Scientist: The target is the bacterial IS66 family insertion sequence element accessory protein TnpB: MFNFSSSLRIYLCVDPTDMRKAFNGLYAIAKHQLDLNPMDGSLFLFANRRRDRVKLLYWDGTGFWVLAMRLEKGTFWWPGRTEANHTKWS

The starting antibody Fv, numbered sequentially along each chain, is: VH: EVQLQQSGTVLARPGASVKMSCEASGYTSILTYAHWVKQRPGQGLEWIGAIFPVLGVTSYIQKFKGKAKLTAVTSTTSVYMELSSLTNEDSAVYYCTLGGLTGQIDYWGQGTLVTVSA VL: EIVLTQSPVTLSVTPGDSVSLSCRASRDISDRLHWFQQTSHESPRLLIKYTDTLESGIPSRFSGSGSGTDFTLSINSVETEDFGMYFCQQNRDMTATFGGGTKLEIK

Co-folded model of the target and the binder:
């Protein structure tokens, strides 16, 4: 299990993400679409349109990790644009 | 073992506000939703709302919009609910609950009793 | 807002009987229906998630079925510890609601 910092910043991409994307694709979304720094140690969360798959992008100082999960039942509760398109925890 | 410890019994007057707390231990994921549930004596369960503590994003059932306010601390170990403009109808046990990103309720706290009387 | 209607309100049975509790949703909730038990003045506990998935540690005499708007909790051979309240809950669309509950009581 990864040992994330207690001050971990987490960003969630509100718009659906194509789950065929991996390291470079998710990097491009975080960098160019979200206008964030994919390499500052933040955790980036991406989900497909159906909300049954999620990928996490994380830079650990040396390399990128992509963690993927598929729900066998149910869907993720994913915030809409009016709530948290990229907002950090207040 | 996951434990949700809620703050103690509240005695309040009509019109006042109350803020209660819930602290999680033994649960290691920060990717969680915390939910609050109301139960008046001898009655059923009412879902109030949920918070994703990491982002501070909240969702409420319509009945409780403006009545309840959910907040969380940046460390994600504690969540809070404030009830405003208390009336006798707010006298109930309020449960804190926790679950993953699907919005599933997995764990329940012991409940906080709120009694509103003149 | 999605309304869940549970029936019957009260179900009186003798230990050993098999029973079914109904939960009906006002809108399609796919399989996103969960069942909770509250036996005494303690906190509820999760029995079944996503219609038919039994939570770890719950006896196999409990089972769930249904889809869409019509859901059933079944208890095969009720035991004395099973008496209490049963609530269904849905969690579609970033909110949740509970049904009104069914009281399972000894006849």
């Amino acid at each position: 299990m990864f040992n994330f910092s207690s001050s971990l910043r987490i960003y969630l991409c509100v718009d659906p993400t194509d789950m065929r994307k991996a390291f470079n694709g998710l990097y491009a979304i975080a960098k160019h679409q979200l206008d964030l720094n994919p390499m500052d140690g933040s955790l980036f969360l991406f989900a497909n349109r159906r909300r049954d798959r999620v990928k996490l992008l994380y830079w650990d100082g040396t390399g990128f990790w992509v963690l993927a999960m598929r729900l066998e039942k149910g869907t993720f509760w994913w915030p809409g644009r009016t709530e948290a398109n990229h907002t950090k925890w207040s | 073992e996951v434990q949700l410890q809620q703050s103690g019994t509240v005695l309040a007057r009509p019109g006042a506000s109350v803020k209660m707390s819930c602290e999680a231990s033994g649960y290691t994921s920060i990717l969680t939703y915390a939910h609050w549930v109301k139960q008046r004596p001898g009655q059923g369960l009412e879902w109030i709302g949920a918070i994703f503590p990491v982002l501070g994003v909240t969702s409420y059932i319509q009945k409780f919009k403006g009545k309840a306010k959910l907040t969380a601390v940046t460390s994600t170990t504690s969540v809070y609910m404030e009830l405003s403009s208390l009336t006798n109808e707010d006298s109930a046990v309020y449960y804190c609950t926790l679950g993953g990103l699907t919005g599933q309720i997995d764990y329940w706290g012991q409940g906080t009793l709120v009694t509103v009387s003149a | 807002e999605i309304v869940l209607t549970q029936s019957p309100v009260t179900l009186s049975v003798t230990p050993g009987d098999s029973v079914s509790l109904s939960c009906r949703a006002s809108r399609d909730i796919s399989d996103r229906l969960h069942w909770f038990q509250q036996t005494s003045h303690e906190s509820p506990r999760l029995l079944i998630k996503y219609t038919d998935t039994l939570e770890s540690g719950i006896p196999s005499r409990f089972s769930g079925s249904g889809s869409g708007t019509d859901f059933t909790l079944s208890i095969n051979s009720v035991e004395t510890e099973d008496f209490g309240m049963y609530f269904c809950q849905q969690n579609r669309d970033m909110t949740a609601t509970f049904g009104g509950g069914t009281k399972l009581e000894i006849k």

Colleague: All structures and changes in binding here are computed, and none is confirmed by measurement.

Scientist: What does VH p.Val57Trp do in CDR-H2?

Colleague: It outperforms the starting sequence in silico. Valine lies against the target's Pro79, Glu83 and Ala84. Tryptophan keeps Pro79 and trades the others for Trp89, so its broad ring probably finds a better nonpolar partner. This mutant becomes the parent sequence.

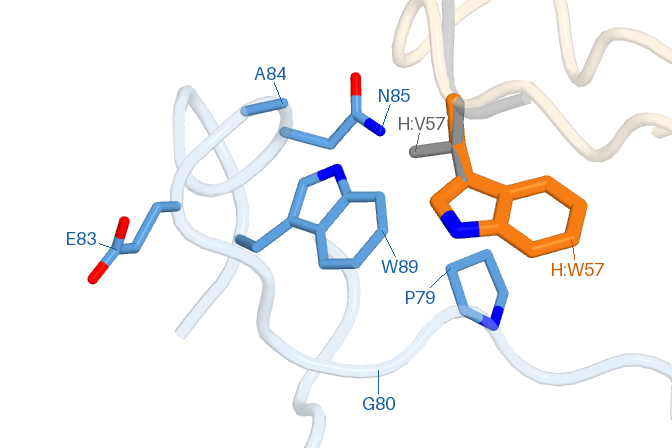
VH p.Val57Trp near Pro79, Glu83, Ala84 and Trp89, with the old side chain gray, the new one orange and target residues blue. Only one of the repeated predictions is pictured each time, with dashes for its possible hydrogen bonds; some don't hold up in repeat predictions, and the text doesn't count them.

Scientist: And VH p.Phe52Ser, in the same loop?

Colleague: That is expected to hurt, so Phe52 stays. Phenylalanine only grazes the target's Leu12 and Pro79, while serine makes no lasting contact. The ring may fill space or brace the loop in a way a small polar group cannot.

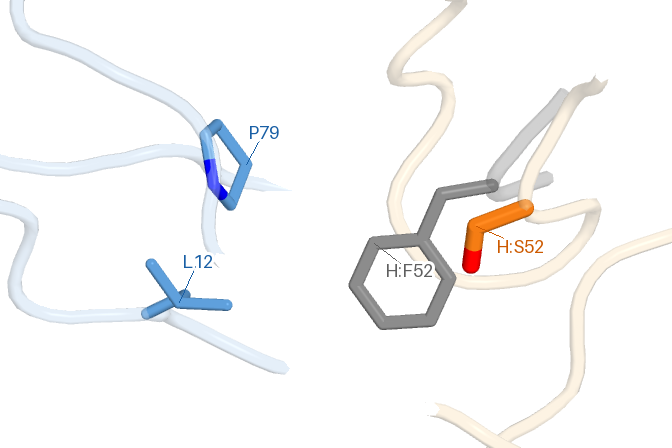
VH p.Phe52Ser with target Leu12 and Pro79.

Scientist: What about VH p.Val54Ala, also in CDR-H2?

Colleague: This mutant outperforms the parent sequence in silico and replaces it. Alanine rests on the target's Ile10 just as valine does, and VH Ile30 gains contact with target Leu8. Trimming the side chain may let the neighboring loops settle closer.

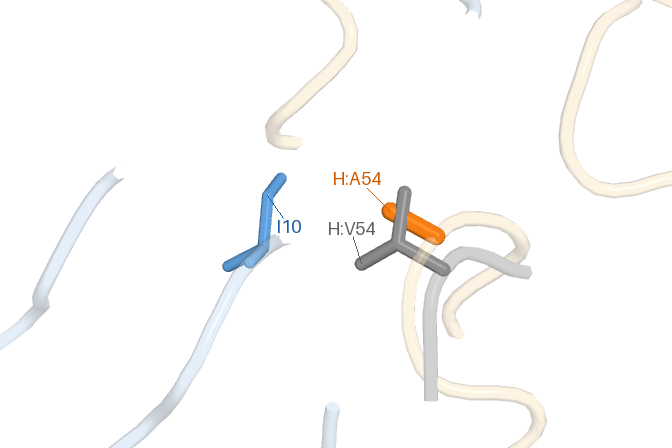
VH p.Val54Ala with target Ile10.

Scientist: How does VL p.Met94Trp fare in CDR-L3?

Colleague: It underperforms badly in silico and is dropped. Methionine sits against the target's Trp77 and Trp78; tryptophan keeps both and adds Pro79. VH Trp57 also gains target Leu12 and Thr87, but VH Ile30 loses target Leu8, and VH Ser75 loses a backbone hydrogen bond to target Ser6. The rigid ring may disturb the wider fit where flexible methionine adapts.

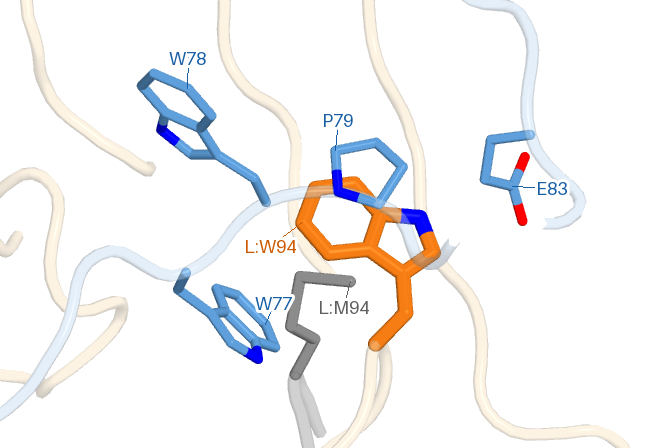
VL p.Met94Trp with target Trp77, Trp78 and Pro79.

Scientist: Back in CDR-H2, what happens with VH p.Leu55Trp?

Colleague: It is expected to hurt considerably, and leucine is kept. Leucine nestles among the target's Ile10, Leu12, Trp89 and Ser90. Of these, tryptophan retains only Leu12, reaching instead toward Pro79, Asn85 and Lys88. It seems too large for the original niche and ends up in more polar company.

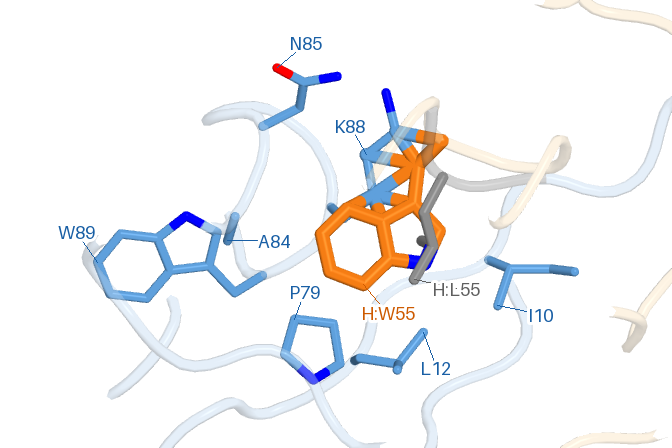
VH p.Leu55Trp with target Ile10, Leu12, Pro79, Asn85, Lys88 and Trp89.

Scientist: And VL p.Thr53Trp, in CDR-L2?

Colleague: The two are about level in silico, so the parent sequence stands. Threonine's hydrogen bond to target Lys73 gives way to packing against Glu72 and Lys73. VL Arg32 and Tyr50 gain contacts along that target loop, while VH Ser75 loses its bond to target Ser6. The gains and losses may simply cancel.

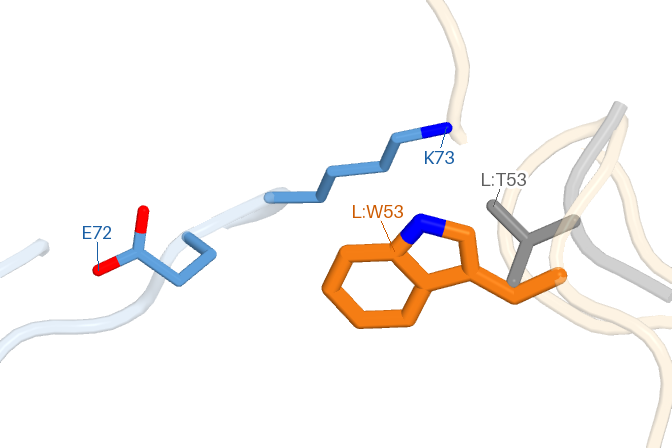
VL p.Thr53Trp with target Glu72 and Lys73.

Scientist: What comes of VH p.Leu31Ala in CDR-H1?

Colleague: The mutant underperforms by a wide margin in silico, so Leu31 remains. Leucine reaches Leu43 on a target strand, whereas alanine merely brushes Ile10. VH Phe52 gains target Trp89, but VH Ile30 loses target Leu8 and Ile10, and VH Leu55 also loses Ile10. Leucine's length apparently anchors this hydrophobic cluster.

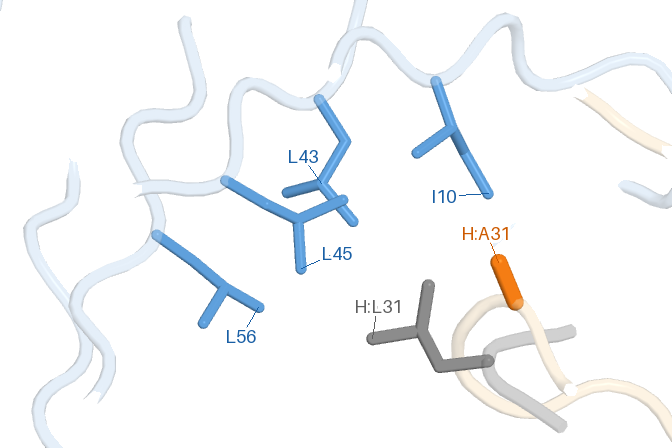
VH p.Leu31Ala with target Ile10, Leu43, Leu45 and Leu56.

Scientist: In CDR-H3, what does VH p.Gly103Trp do?

Colleague: It is expected to hurt severely and is not carried forward. Glycine just skims the target's Trp77, and with tryptophan the complex cannot be modelled reliably. There may be no room for a side chain, or the loop may need glycine's backbone freedom.

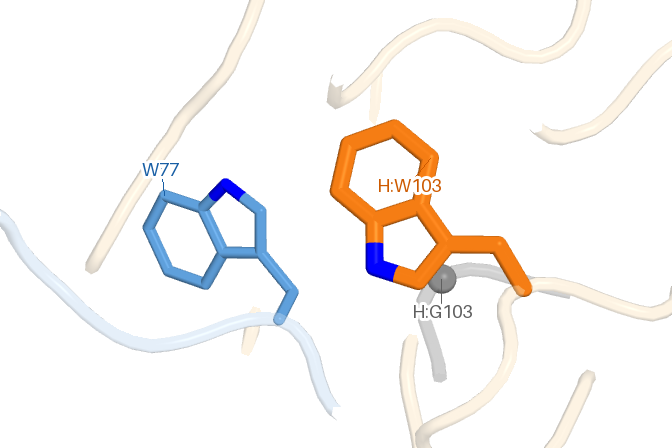
VH p.Gly103Trp with target Trp77.

Scientist: How about VH p.Phe52Leu?

Colleague: Leucine underperforms in silico, leaving phenylalanine in place. The ring's faint contact with target Leu12 disappears. VH Leu31 gains target Leu45, but VH Ile30, Ala54 and Ser75 lose target Leu8, Ile10 and Ser6, respectively. Together with the serine mutant, this suggests that the ring's shape matters and hydrophobicity alone is insufficient.

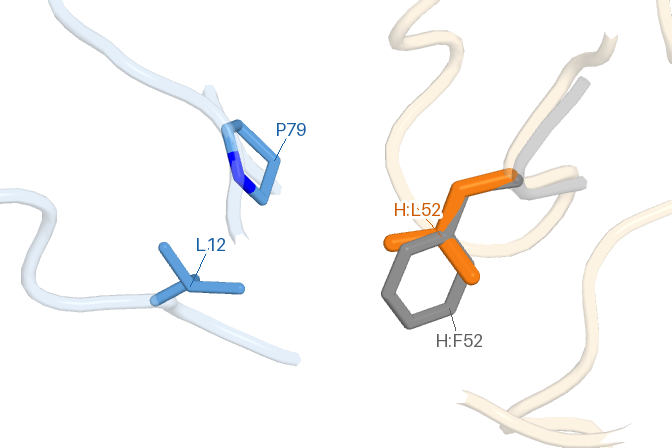
VH p.Phe52Leu with target Leu12 and Pro79.

Scientist: What is the effect of VH p.Tyr33Gln in CDR-H1?

Colleague: This one is expected to hurt a great deal, so tyrosine stays. Tyrosine both lies against the target's Trp77 and hydrogen-bonds to its backbone. Glutamine keeps the packing but loses the bond, and the binder shifts. VH Phe52 and Leu101 find new contacts, while VH Ile30, Ala54 and Leu55 lose target Leu8, Ile10 and Leu12, respectively. A rigid ring with a well-placed hydroxyl probably helps set the orientation.

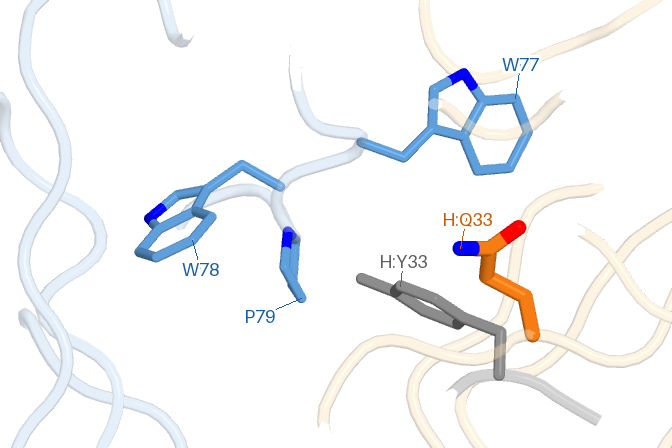
VH p.Tyr33Gln with target Trp77, Trp78 and Pro79.

Scientist: And VH p.Leu101Arg, in CDR-H3?

Colleague: In silico it underperforms heavily, and it is set aside. Leucine leans on the target's Phe76 and forms a backbone-to-backbone hydrogen bond with Trp77. The arginine mutant has no dependable placement, so its contacts cannot be compared. Burying a charge beside that aromatic ring is plausibly costly.

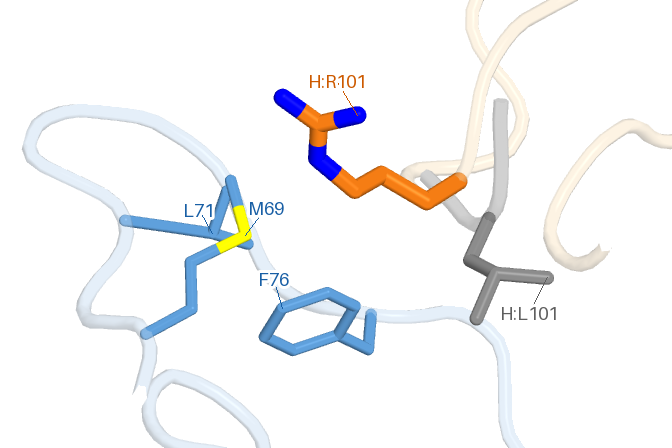
VH p.Leu101Arg with target Met69, Leu71 and Phe76.

Scientist: What about VH p.Gly103Val?

Colleague: Valine is also expected to hurt severely, and glycine is retained. In place of glycine's light touch on target Trp77, there is again no trustworthy model of the complex. Valine is much smaller than tryptophan, which strengthens the inference that this spot needs minimal bulk or a flexible backbone.

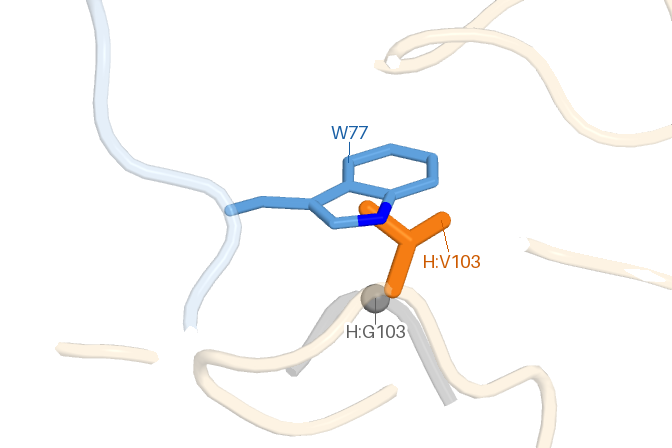
VH p.Gly103Val, laid onto the parent sequence's pose, with target Trp77.

Scientist: How does VH p.Trp57Pro compare?

Colleague: It greatly underperforms the parent sequence in silico, so Trp57 carries on. Tryptophan covers the target's Pro79 and Trp89; proline holds on to neither, and VH Leu55 loses Trp89 too. Besides removing the aromatic surface, proline may bend CDR-H2 unfavorably.

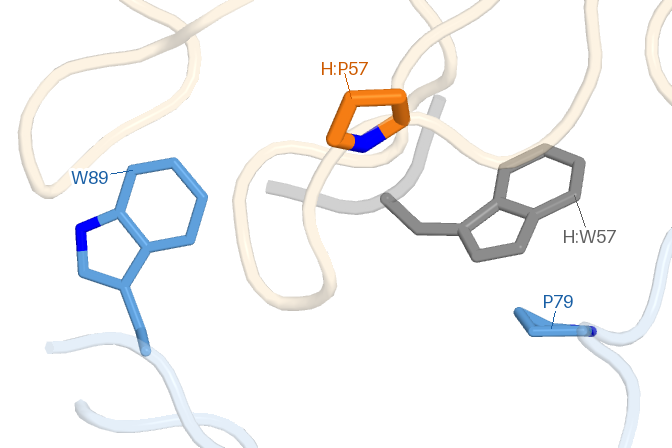
VH p.Trp57Pro with target Pro79 and Trp89.

Scientist: What does VH p.Ile30Arg do in CDR-H1?

Colleague: It is expected to help, and the mutant becomes the parent sequence. Isoleucine packs against the target's Ser6, Leu8 and Ile10. Arginine still packs against Ser6 and Ile10, and adds hydrogen bonds to the backbone of Ser6 and Leu8. VH Leu31 gains target Leu45, though VH Ser75 loses its bond to target Ser6. A long side chain with a polar tip seems to suit this loop's available backbone.

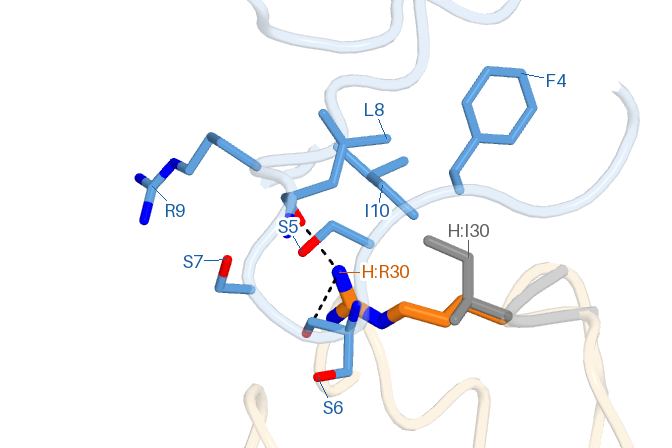
VH p.Ile30Arg with target Ser6, Leu8 and Ile10.

Scientist: And VH p.Phe52Arg?

Colleague: That mutation is expected to hurt sharply and is not kept. Phenylalanine lightly touches the target's Leu12, Leu45 and Pro79, while arginine leaves the binder's placement uncertain. Like serine and leucine it lacks the aromatic ring, and it also brings charge into nonpolar surroundings, which may explain the larger setback.

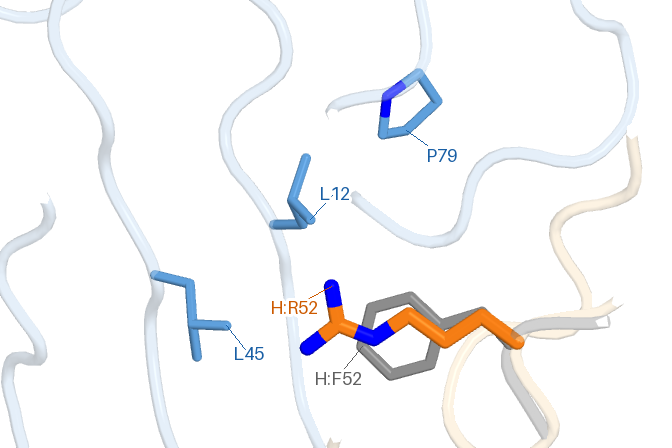
VH p.Phe52Arg with target Leu12, Leu45 and Pro79.

Scientist: Which design comes out best overall?

Colleague: The one carrying VH p.Ile30Arg, p.Val54Ala and p.Val57Trp, with VL unchanged. It far outperforms the starting sequence in silico, and its interface is predicted with confidence: VH: EVQLQQSGTVLARPGASVKMSCEASGYTSRLTYAHWVKQRPGQGLEWIGAIFPALGWTSYIQKFKGKAKLTAVTSTTSVYMELSSLTNEDSAVYYCTLGGLTGQIDYWGQGTLVTVSA VL: EIVLTQSPVTLSVTPGDSVSLSCRASRDISDRLHWFQQTSHESPRLLIKYTDTLESGIPSRFSGSGSGTDFTLSINSVETEDFGMYFCQQNRDMTATFGGGTKLEIK

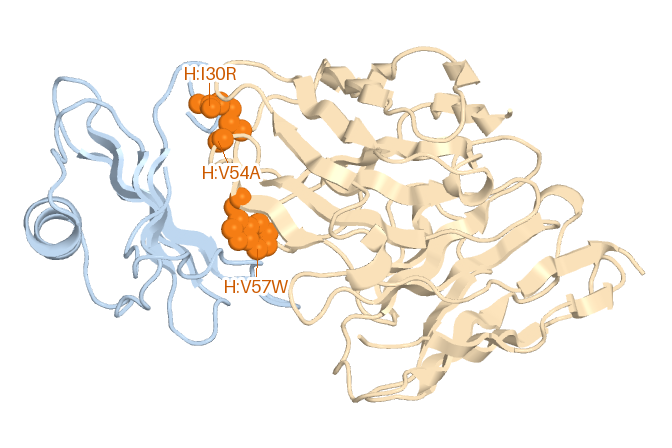
The whole final complex, with the target pale blue, the binder pale orange and the side chains that differ from the start as orange spheres.

Scientist: So what does this target want from a binder?

Colleague: The predictions favor enclosing the target's Trp77 with VH Tyr33, His35 and Trp47 and VL Asn91 and Met94, while VH Leu101 and Thr102 add hydrogen bonds through backbone atoms. Here they prefer tyrosine at VH 33, nonpolar leucine at VH 101, glycine at VH 103 and flexible methionine at VL 94.

On the target's hydrophobic strands, they favor leucines at VH 31 and 55, a small alanine at VH 54 and phenylalanine at VH 52, despite its sparse contacts. Tryptophan at VH 57 suits target Pro79 and Trp89, and arginine at VH 30 suits the backbone around target Ser6 and Leu8. Target Lys73 forms a salt bridge with VL Asp52, and neighboring VL 53 accepts either threonine or tryptophan.

The predictions argue against arginine at VH 52 or 101, extra bulk at VH 55, VH 103 or VL 94, shortening VH Leu31, and giving up the aromatic rings at VH 33, 52 or 57.